User: What surface does this nanobody cover on its target, a DUF3219 family protein from Bacillaceae?

Target: MKDTVLLNQTELKPYSFKKETADNGAVKITMDFKVHSSNYHEITTLLYNQTLEVNVLGEDLSFKGTIINYSASLTNLYVEGAAGDFHLELLEIQ

Starting nanobody: QVQLQESGGGVVGPGGSLRLACAFSGRSFRGYDIAWFRQTPGEERDFVAAIGAYLGITSYGDFVEGRFTITRDNAKNTVNLQMNFLKPEDTADYYCAAKHADDPSVEFDYWGQGTQVTVSS

Backbone model:
């Protein structure tokens, strides 16, 4: 079961999603999602923001967060129709 | 306005290493995706590696098989390609190319002149 996640106005549909509560009560979201050559520029530009408005629709969860970790799989995204895997970790700003 | 200059090519034996550099001249280096391609005479260019604007996300061609590492230094406006465990089939002209990250096209707009890598047995 996969939740839809909004980062600002951009919709992501991760194929892997985990929510945790840190020791100080802050929410942490870990997710994996596909990025395609057609939207790679939009995703990288979005993720460069210092803070993001996070809304997890399936769990009625909203918070302002920051990226604490990210990685991507090795794939050539500069070919039409190509896709890659992104791993993203977000932490609620207290 | 954007100009690219490759360096670091040369001749090396099988199993050897070379480090290529791509010097970027122009404004807003941080906002460009930078890639390396290679070409042998009579063949199409092959994608070797890329490092994305802003977040620096890396990707590699399948033939790289973990042997090459691409890095960028935004302070020096350079991108480097560390090539390890070189094989004779890696012999080619290596080109760096640049594409602005805001451009949704997959094509690179700016190209360097190339640097030759020769792996001889």
């Amino acid at each position: 079961m996969k939740d839809t996640v909004l980062l600002n106005q951009t919709e992501l549909k991760p194929y892997s999603f985990k929510k945790e509560t840190a020791d100080n009560g802050a929410v942490k979201i870990t997710m994996d999602f596909k990025v395609h050559s057609s939207n790679y520029h939009e995703i990288t530009t979005l993720l460069y923001n210092q803070t993001l408005e996070v809304n997890v629709l399936g769990e009625d969860l909203s918070f302002k967060g920051t990226i604490i970790n990210y990685s991507a799989s090795l794939t050539n995204l500069y070919v039409e129709g190509a896709a890659g895997d992104f791993h993203l970790e977000l932490l609620e700003i207290q | 306005q954007v100009q690219l200059q490759e360096s670091g090519g040369g001749v090396v034996g099988p199993g050897g290493s070379l480090r290529l550099a791509c010097a970027f001249s122009g404004r807003s280096f941080r906002g460009y995706d930078i890639a390396w391609f290679r070409q042998t005479p009579g063949e199409e260019r092959d994608f070797v590696a890329a490092i994305g604007a802003y977040l620096g996300i890396t990707s590699y061609g399948d033939f790289v098989e973990g042997r090459f590492t691409i890095t960028r230094d935004n302070a020096k406006n350079t991108v480097n390609l560390q090539m390890n465990f070189l094989k004779p089939e890696d012999t080619a002209d290596y080109y760096c190319a640049a594409k602005h990250a805001d451009d949704p096209s997959v094509e690179f707009d700016y190209w360097g002149q190339g640097t030759q890598v020769t792996v001889s047995s």

Advisor: It covers a helical stretch from His41 to Tyr48, strand residues Tyr70, Ala72 and Phe86, and a loop carrying Tyr78, mostly through CDR2 and CDR3. Numbering runs sequentially along each chain, with no antibody scheme. All structures and binding effects here are computed, not measured.

User: Is an A101L mutant predicted to bind more weakly than the starting design, or more strongly?

Advisor: More weakly, most likely. Ala101 in CDR3 only grazes the target's His41, and leucine leaves no reliable predicted pose. There may be too little room beside the helix.

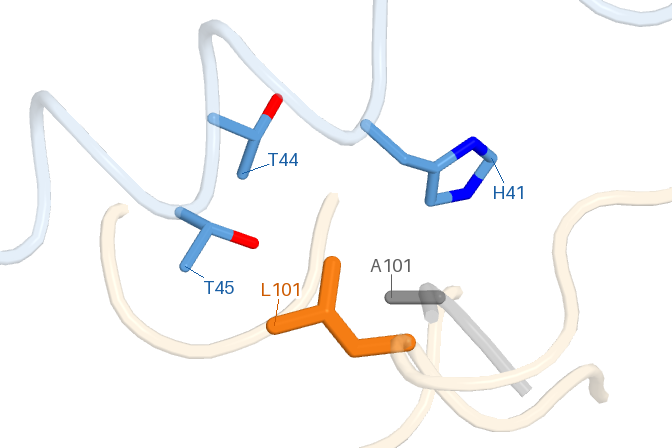
A101L near target His41, Thr44 and Thr45, with the old side chain gray, the new one orange and target residues blue. Dashes in these pictures mark polar contacts in a single prediction; the description keeps to bonds found in a majority of the models.

User: How would you describe the impact of Y54L on binding?

Advisor: Negligible, most likely, so tyrosine stays. Tyr54 in CDR2 rests against the target's Tyr48, while leucine touches Thr44 and Thr45 as well. Elsewhere the binder picks up target Val79 and Ser37, but its Leu55 loses Leu47. An aromatic ring seems optional here.

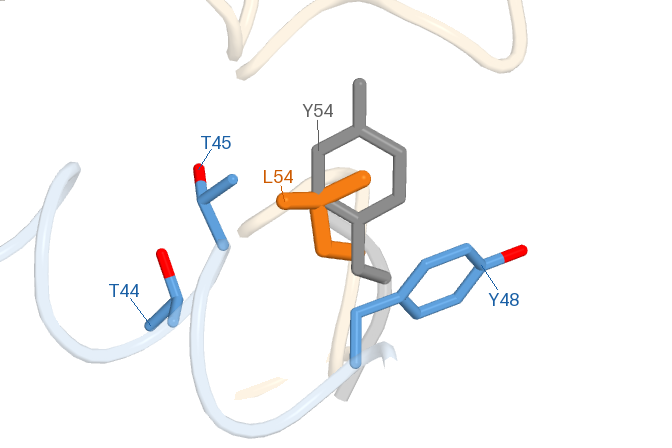
Y54L beside target Thr44, Thr45 and Tyr48.

User: Following Y54I and V106L together, how does the binder compare?

Advisor: It is predicted to bind worse. Tyr54 meets the target's Tyr48, and Val106 in CDR3 meets Tyr78 and Glu80, but the mutant has no dependable pose. Either change could be responsible, and the starting design remains the running best.

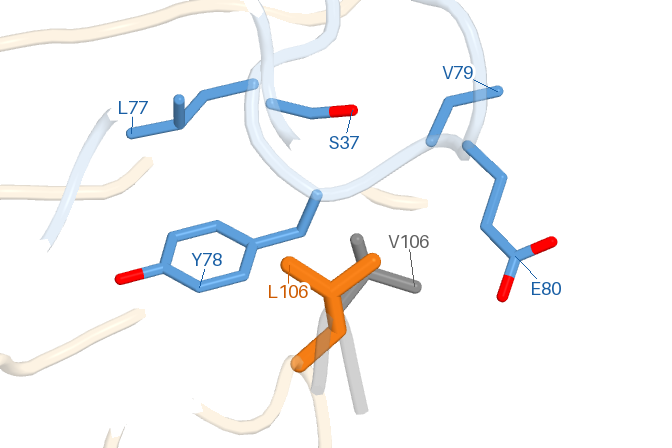
V106L among target Ser37, Leu77, Tyr78, Val79 and Glu80.

User: Would D103S make the predicted binding weaker or stronger?

Advisor: Much stronger, most likely, and this mutant becomes the running best. Asp103 in CDR3 has no steady partner, and serine only brushes the target's His41, so direct contacts explain little. Neighbouring Asp102 now hydrogen-bonds to target Thr45; removing an adjacent negative charge may help the loop settle.

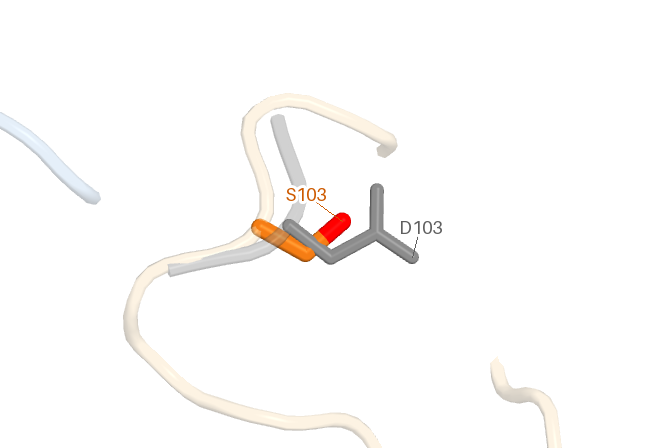
D103S, with no target residue close enough to draw.

User: What impact do P104S and V106L have together?

Advisor: A strongly negative one, most likely. Pro104 in CDR3 lies against the target's His41, whereas serine finds no steady contact. Leucine at 106 keeps target Tyr78 but trades Ser37 for Glu80, and the binder's Asp102 loses its bond to Thr45. Losing proline's rigidity could loosen the loop, though the two changes cannot be separated.

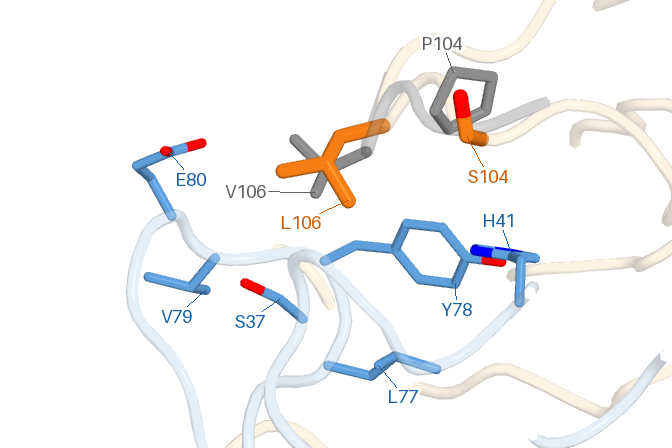
P104S and V106L near target Ser37, His41, Tyr78 and Glu80.

User: After I57F, how does the binder compare with the running best?

Advisor: It is expected to bind far worse. Ile57 in CDR2 nestles among the target's Tyr70, Ala72, Leu74 and Phe86. Phenylalanine loses Leu74, while the binder's Leu55 loses Thr44 and Asp102 loses Thr45. The larger ring may shift the binder away from the helix.

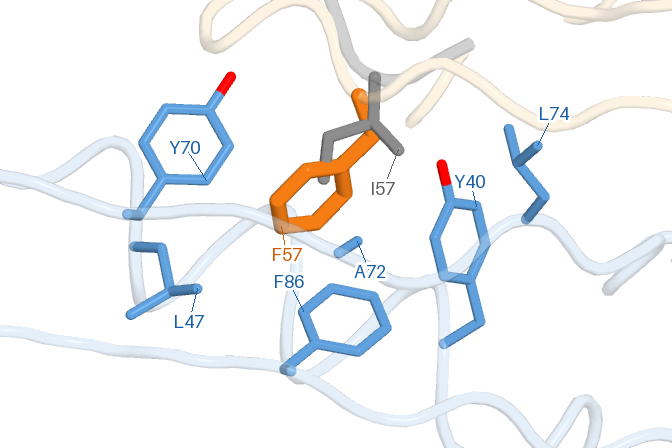
I57F among target Tyr70, Ala72, Leu74 and Phe86.

User: Is the A50E mutant expected to bind more weakly or more strongly?

Advisor: Far more weakly, by prediction. Ala50 in CDR2 sits against the target's Tyr78, and glutamate yields no convincing pose. It probably forces a long, charged side chain into a tight space away from water.

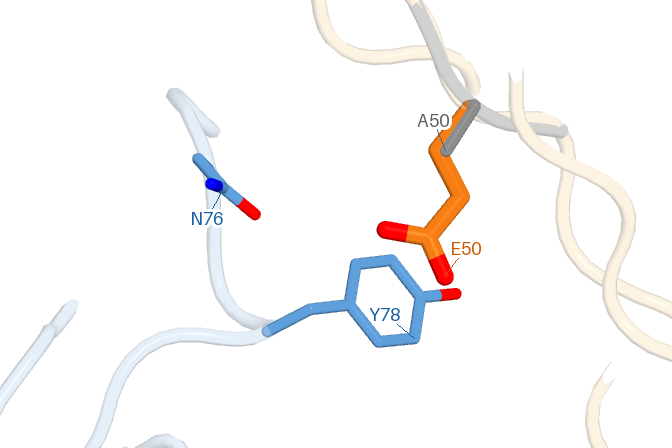
A50E laid onto the earlier design's pose, beside target Asn76 and Tyr78.

User: How would you describe the effect of L55V with S59W?

Advisor: Very negative, most likely. In CDR2, Leu55 contacts the target's Thr44, Leu47 and Tyr70, with a backbone hydrogen bond to Tyr70, and Ser59 touches Leu74 and Thr75. The mutant has no trustworthy pose. Valine may be too short or tryptophan too bulky, but neither is tested alone.

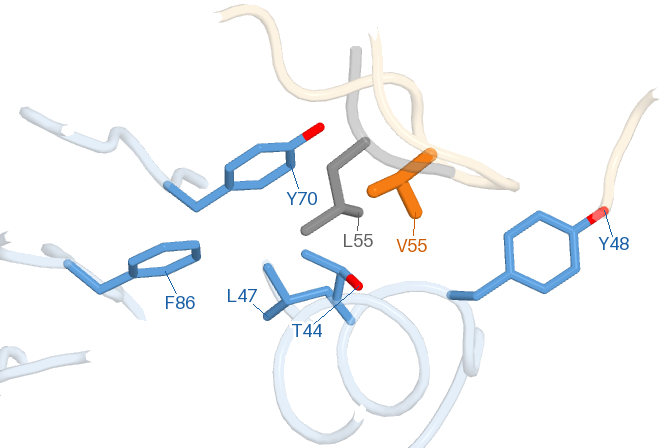
L55V near target Thr44, Leu47, Tyr48, Tyr70 and Phe86.

User: Following D102V, where does the binder stand?

Advisor: It is predicted to bind worse than the running best. Asp102 hydrogen-bonds to the target's Thr45, which valine's side chain cannot do; it merely skims His41 and Thr45. The binder's Val106 gains Glu80, but Ile57 loses Leu74. The missing polar link is a plausible cause.

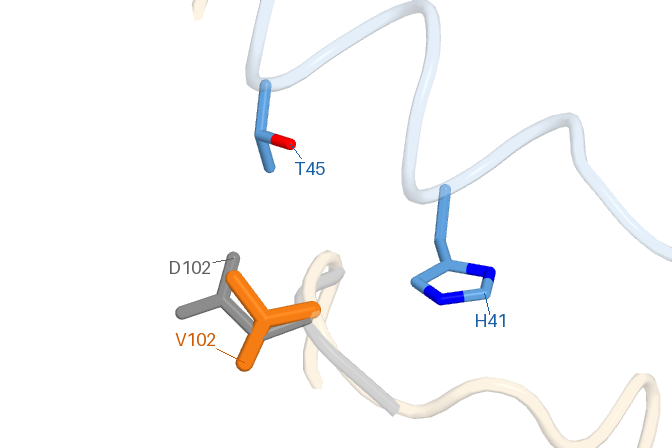
D102V beside target His41 and Thr45.

User: Would I57L weaken or strengthen the modelled binding?

Advisor: Strengthen it, most likely, and it joins D103S in the running best. Leucine keeps the target's Tyr70, Ala72 and Phe86 and reaches Tyr40 in place of Leu74. The two side chains are equal in size, so branching farther from the backbone may simply fit this hydrophobic patch better.

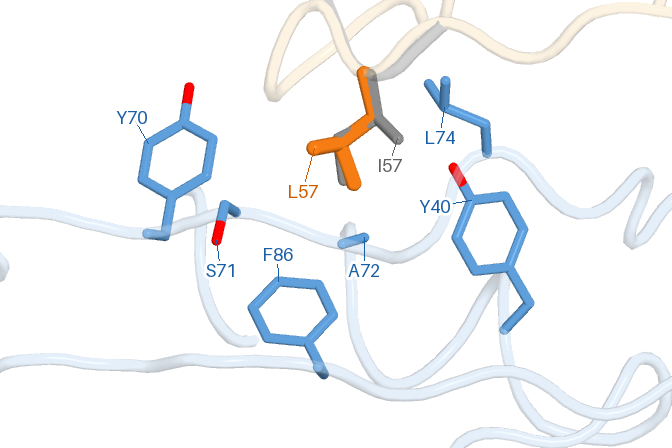
I57L among target Tyr40, Tyr70, Ala72, Leu74 and Phe86.

User: What is the impact of L55I?

Advisor: Sharply negative, most likely. Isoleucine retains leucine's contacts with target Thr44, Leu47, Tyr70 and Phe86 and the backbone bond, and adds Tyr48. In CDR3, however, Asp102 loses Thr45 and Pro104 loses His41, although Val106 gains Val79. Branching next to the backbone may tilt the binder and pull CDR3 off the helix.

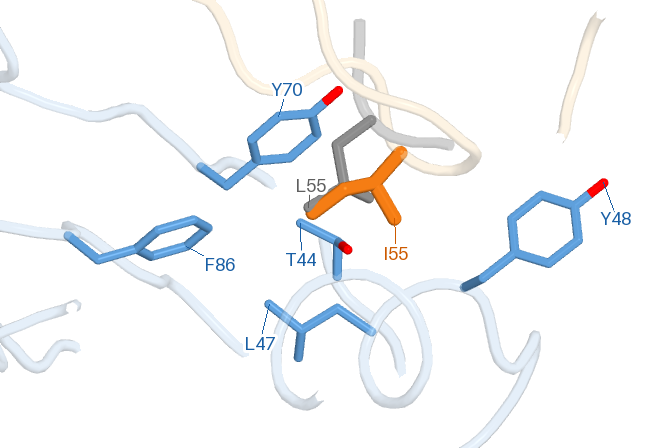
L55I among target Thr44, Leu47, Tyr48, Tyr70 and Phe86.

User: With G31L and S103D, how does the binder compare?

Advisor: It is modelled to bind far worse, with no reliable pose. Gly31 in CDR1 has no steady target contact, and Ser103 only brushes the target's His41. Restoring aspartate undoes an earlier gain and probably contributes, but replacing a flexible glycine could also matter.

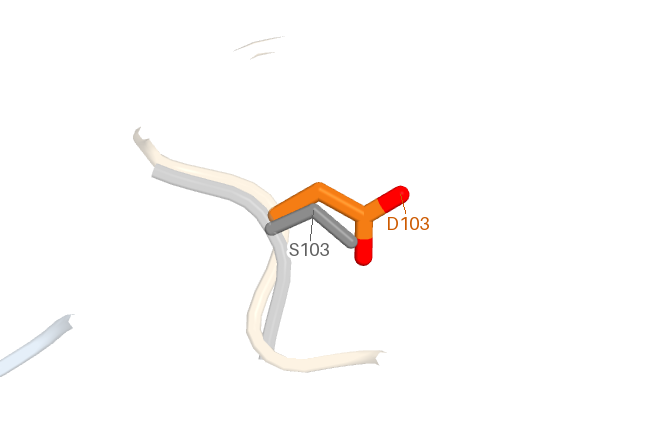
S103D, with no target residue near enough to show.

User: Is the F108V mutant predicted to bind more weakly than the running best, or more strongly?

Advisor: Much more weakly, most likely. Phe108 in CDR3 presses against the target's Tyr78, and with valine no clear pose emerges. The shorter side chain probably leaves a gap beside that ring.

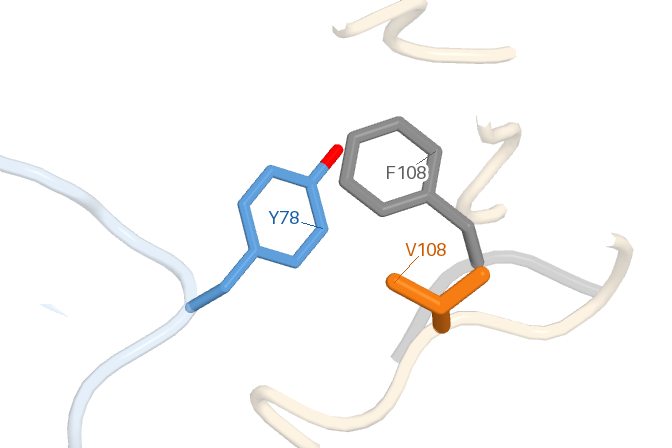
F108V beside target Tyr78.

User: How would you describe the impact of S28T with S59Q?

Advisor: Positive, most likely, and both enter the running best. Position 28 in CDR1 has no steady target contact either way. Glutamine at 59 keeps serine's contact with target Leu74 and reaches far enough to hydrogen-bond to the Leu77 backbone. The binder's Arg30 also gains packing and a hydrogen bond with target Tyr48. Either new link could help, so neither change gets sole credit.

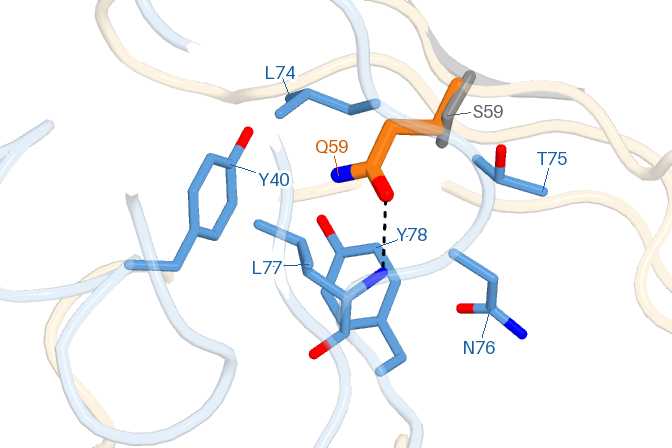
S59Q beside target Leu74, Thr75, Asn76, Leu77 and Tyr78.

User: Following L57F and P104L, how does the binder fare?

Advisor: It is predicted to bind far worse. In the running best, Leu57 contacts the target's Tyr70, Ala72, Leu74 and Phe86, and Pro104 meets His41; the mutant has no credible pose. Phenylalanine at 57 is already unfavorable alone, so this says little about leucine at 104.

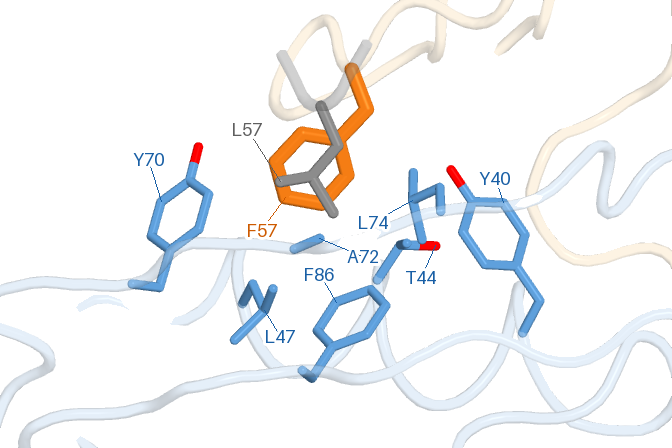
L57F among target Tyr70, Ala72, Leu74 and Phe86.

User: Is D102S expected to give weaker or stronger binding?

Advisor: Weaker, most likely. Serine loses aspartate's hydrogen bond to the target's Thr45 and only grazes His41, while the binder's Arg30 stops packing against Tyr48. Since valine also falls short, the position seems to need aspartate's reach or charge, beyond simple polarity.

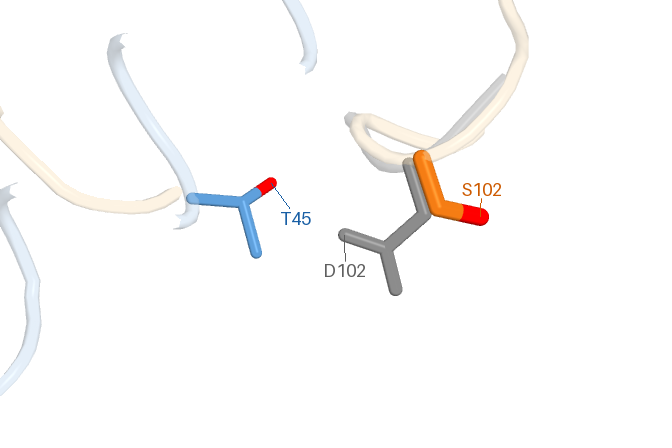
D102S beside target Thr45.

User: What impact do T58Y and P104S have?

Advisor: A strongly negative one, most likely. Thr58 in CDR2 scarcely meets the target's Leu74, and Pro104 rests on His41; the mutant leaves no dependable pose. Every mutant lacking Pro104 fares poorly, but each carries a second change, so the proline's importance remains an inference.

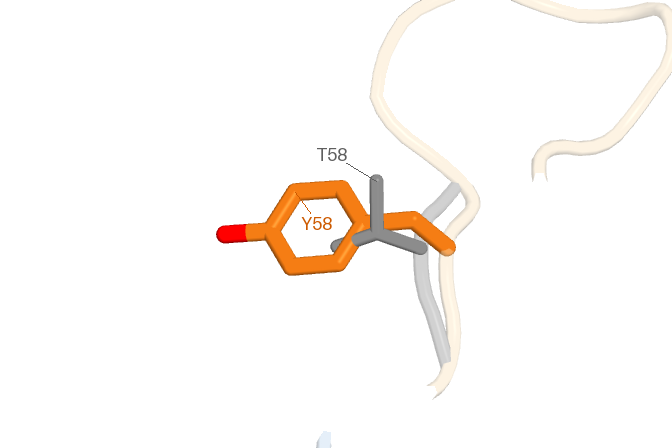
T58Y laid onto the earlier design's pose, with no target residue close enough to draw.

User: Which design is best overall?

Advisor: The one carrying S28T, I57L, S59Q and D103S. It is predicted to bind far better than the start, with moderate confidence in the modelled interface.

Its sequence: QVQLQESGGGVVGPGGSLRLACAFSGRTFRGYDIAWFRQTPGEERDFVAAIGAYLGLTQYGDFVEGRFTITRDNAKNTVNLQMNFLKPEDTADYYCAAKHADSPSVEFDYWGQGTQVTVSS

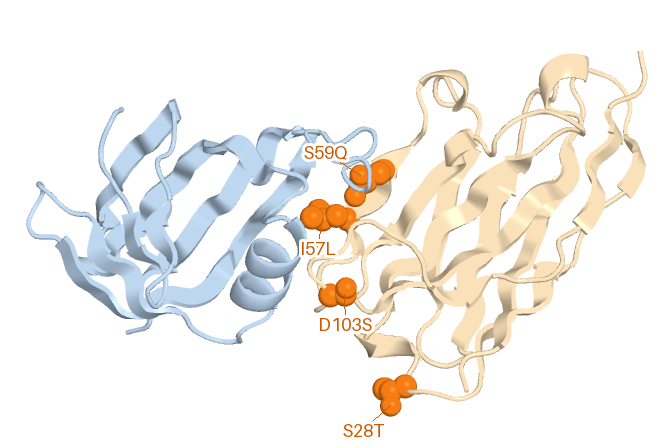
The final complex, with the target pale blue, the binder pale orange and side chains that differ from the start as orange spheres.

User: What does this target want from a binder?

Advisor: The predictions favor enclosing the target's Tyr78 with the binder's Asp33, Phe47, Ala50, Lys99, Val106 and Phe108. Aspartate supplies a hydrogen bond there, while position 50 seems to need a small, uncharged side chain and 108 a large hydrophobic one. On the hydrophobic patch around target Tyr70 and Phe86, they favor leucine at both 55 and 57, with tyrosine or leucine acceptable at 54 against the helix.

The favored design also hydrogen-bonds Asp102 to target Thr45, Arg30 to Tyr48 and Gln59 to the Leu77 backbone. It has serine at 103 and keeps Pro104 against target His41.

The predictions argue against leucine at 101, glutamate at 50, isoleucine at 55, phenylalanine at 57, aspartate at 103, valine at 108, and valine or serine at 102. They favor shapes that let CDR2 sit on the hydrophobic patch while CDR3 keeps its hold on the helix.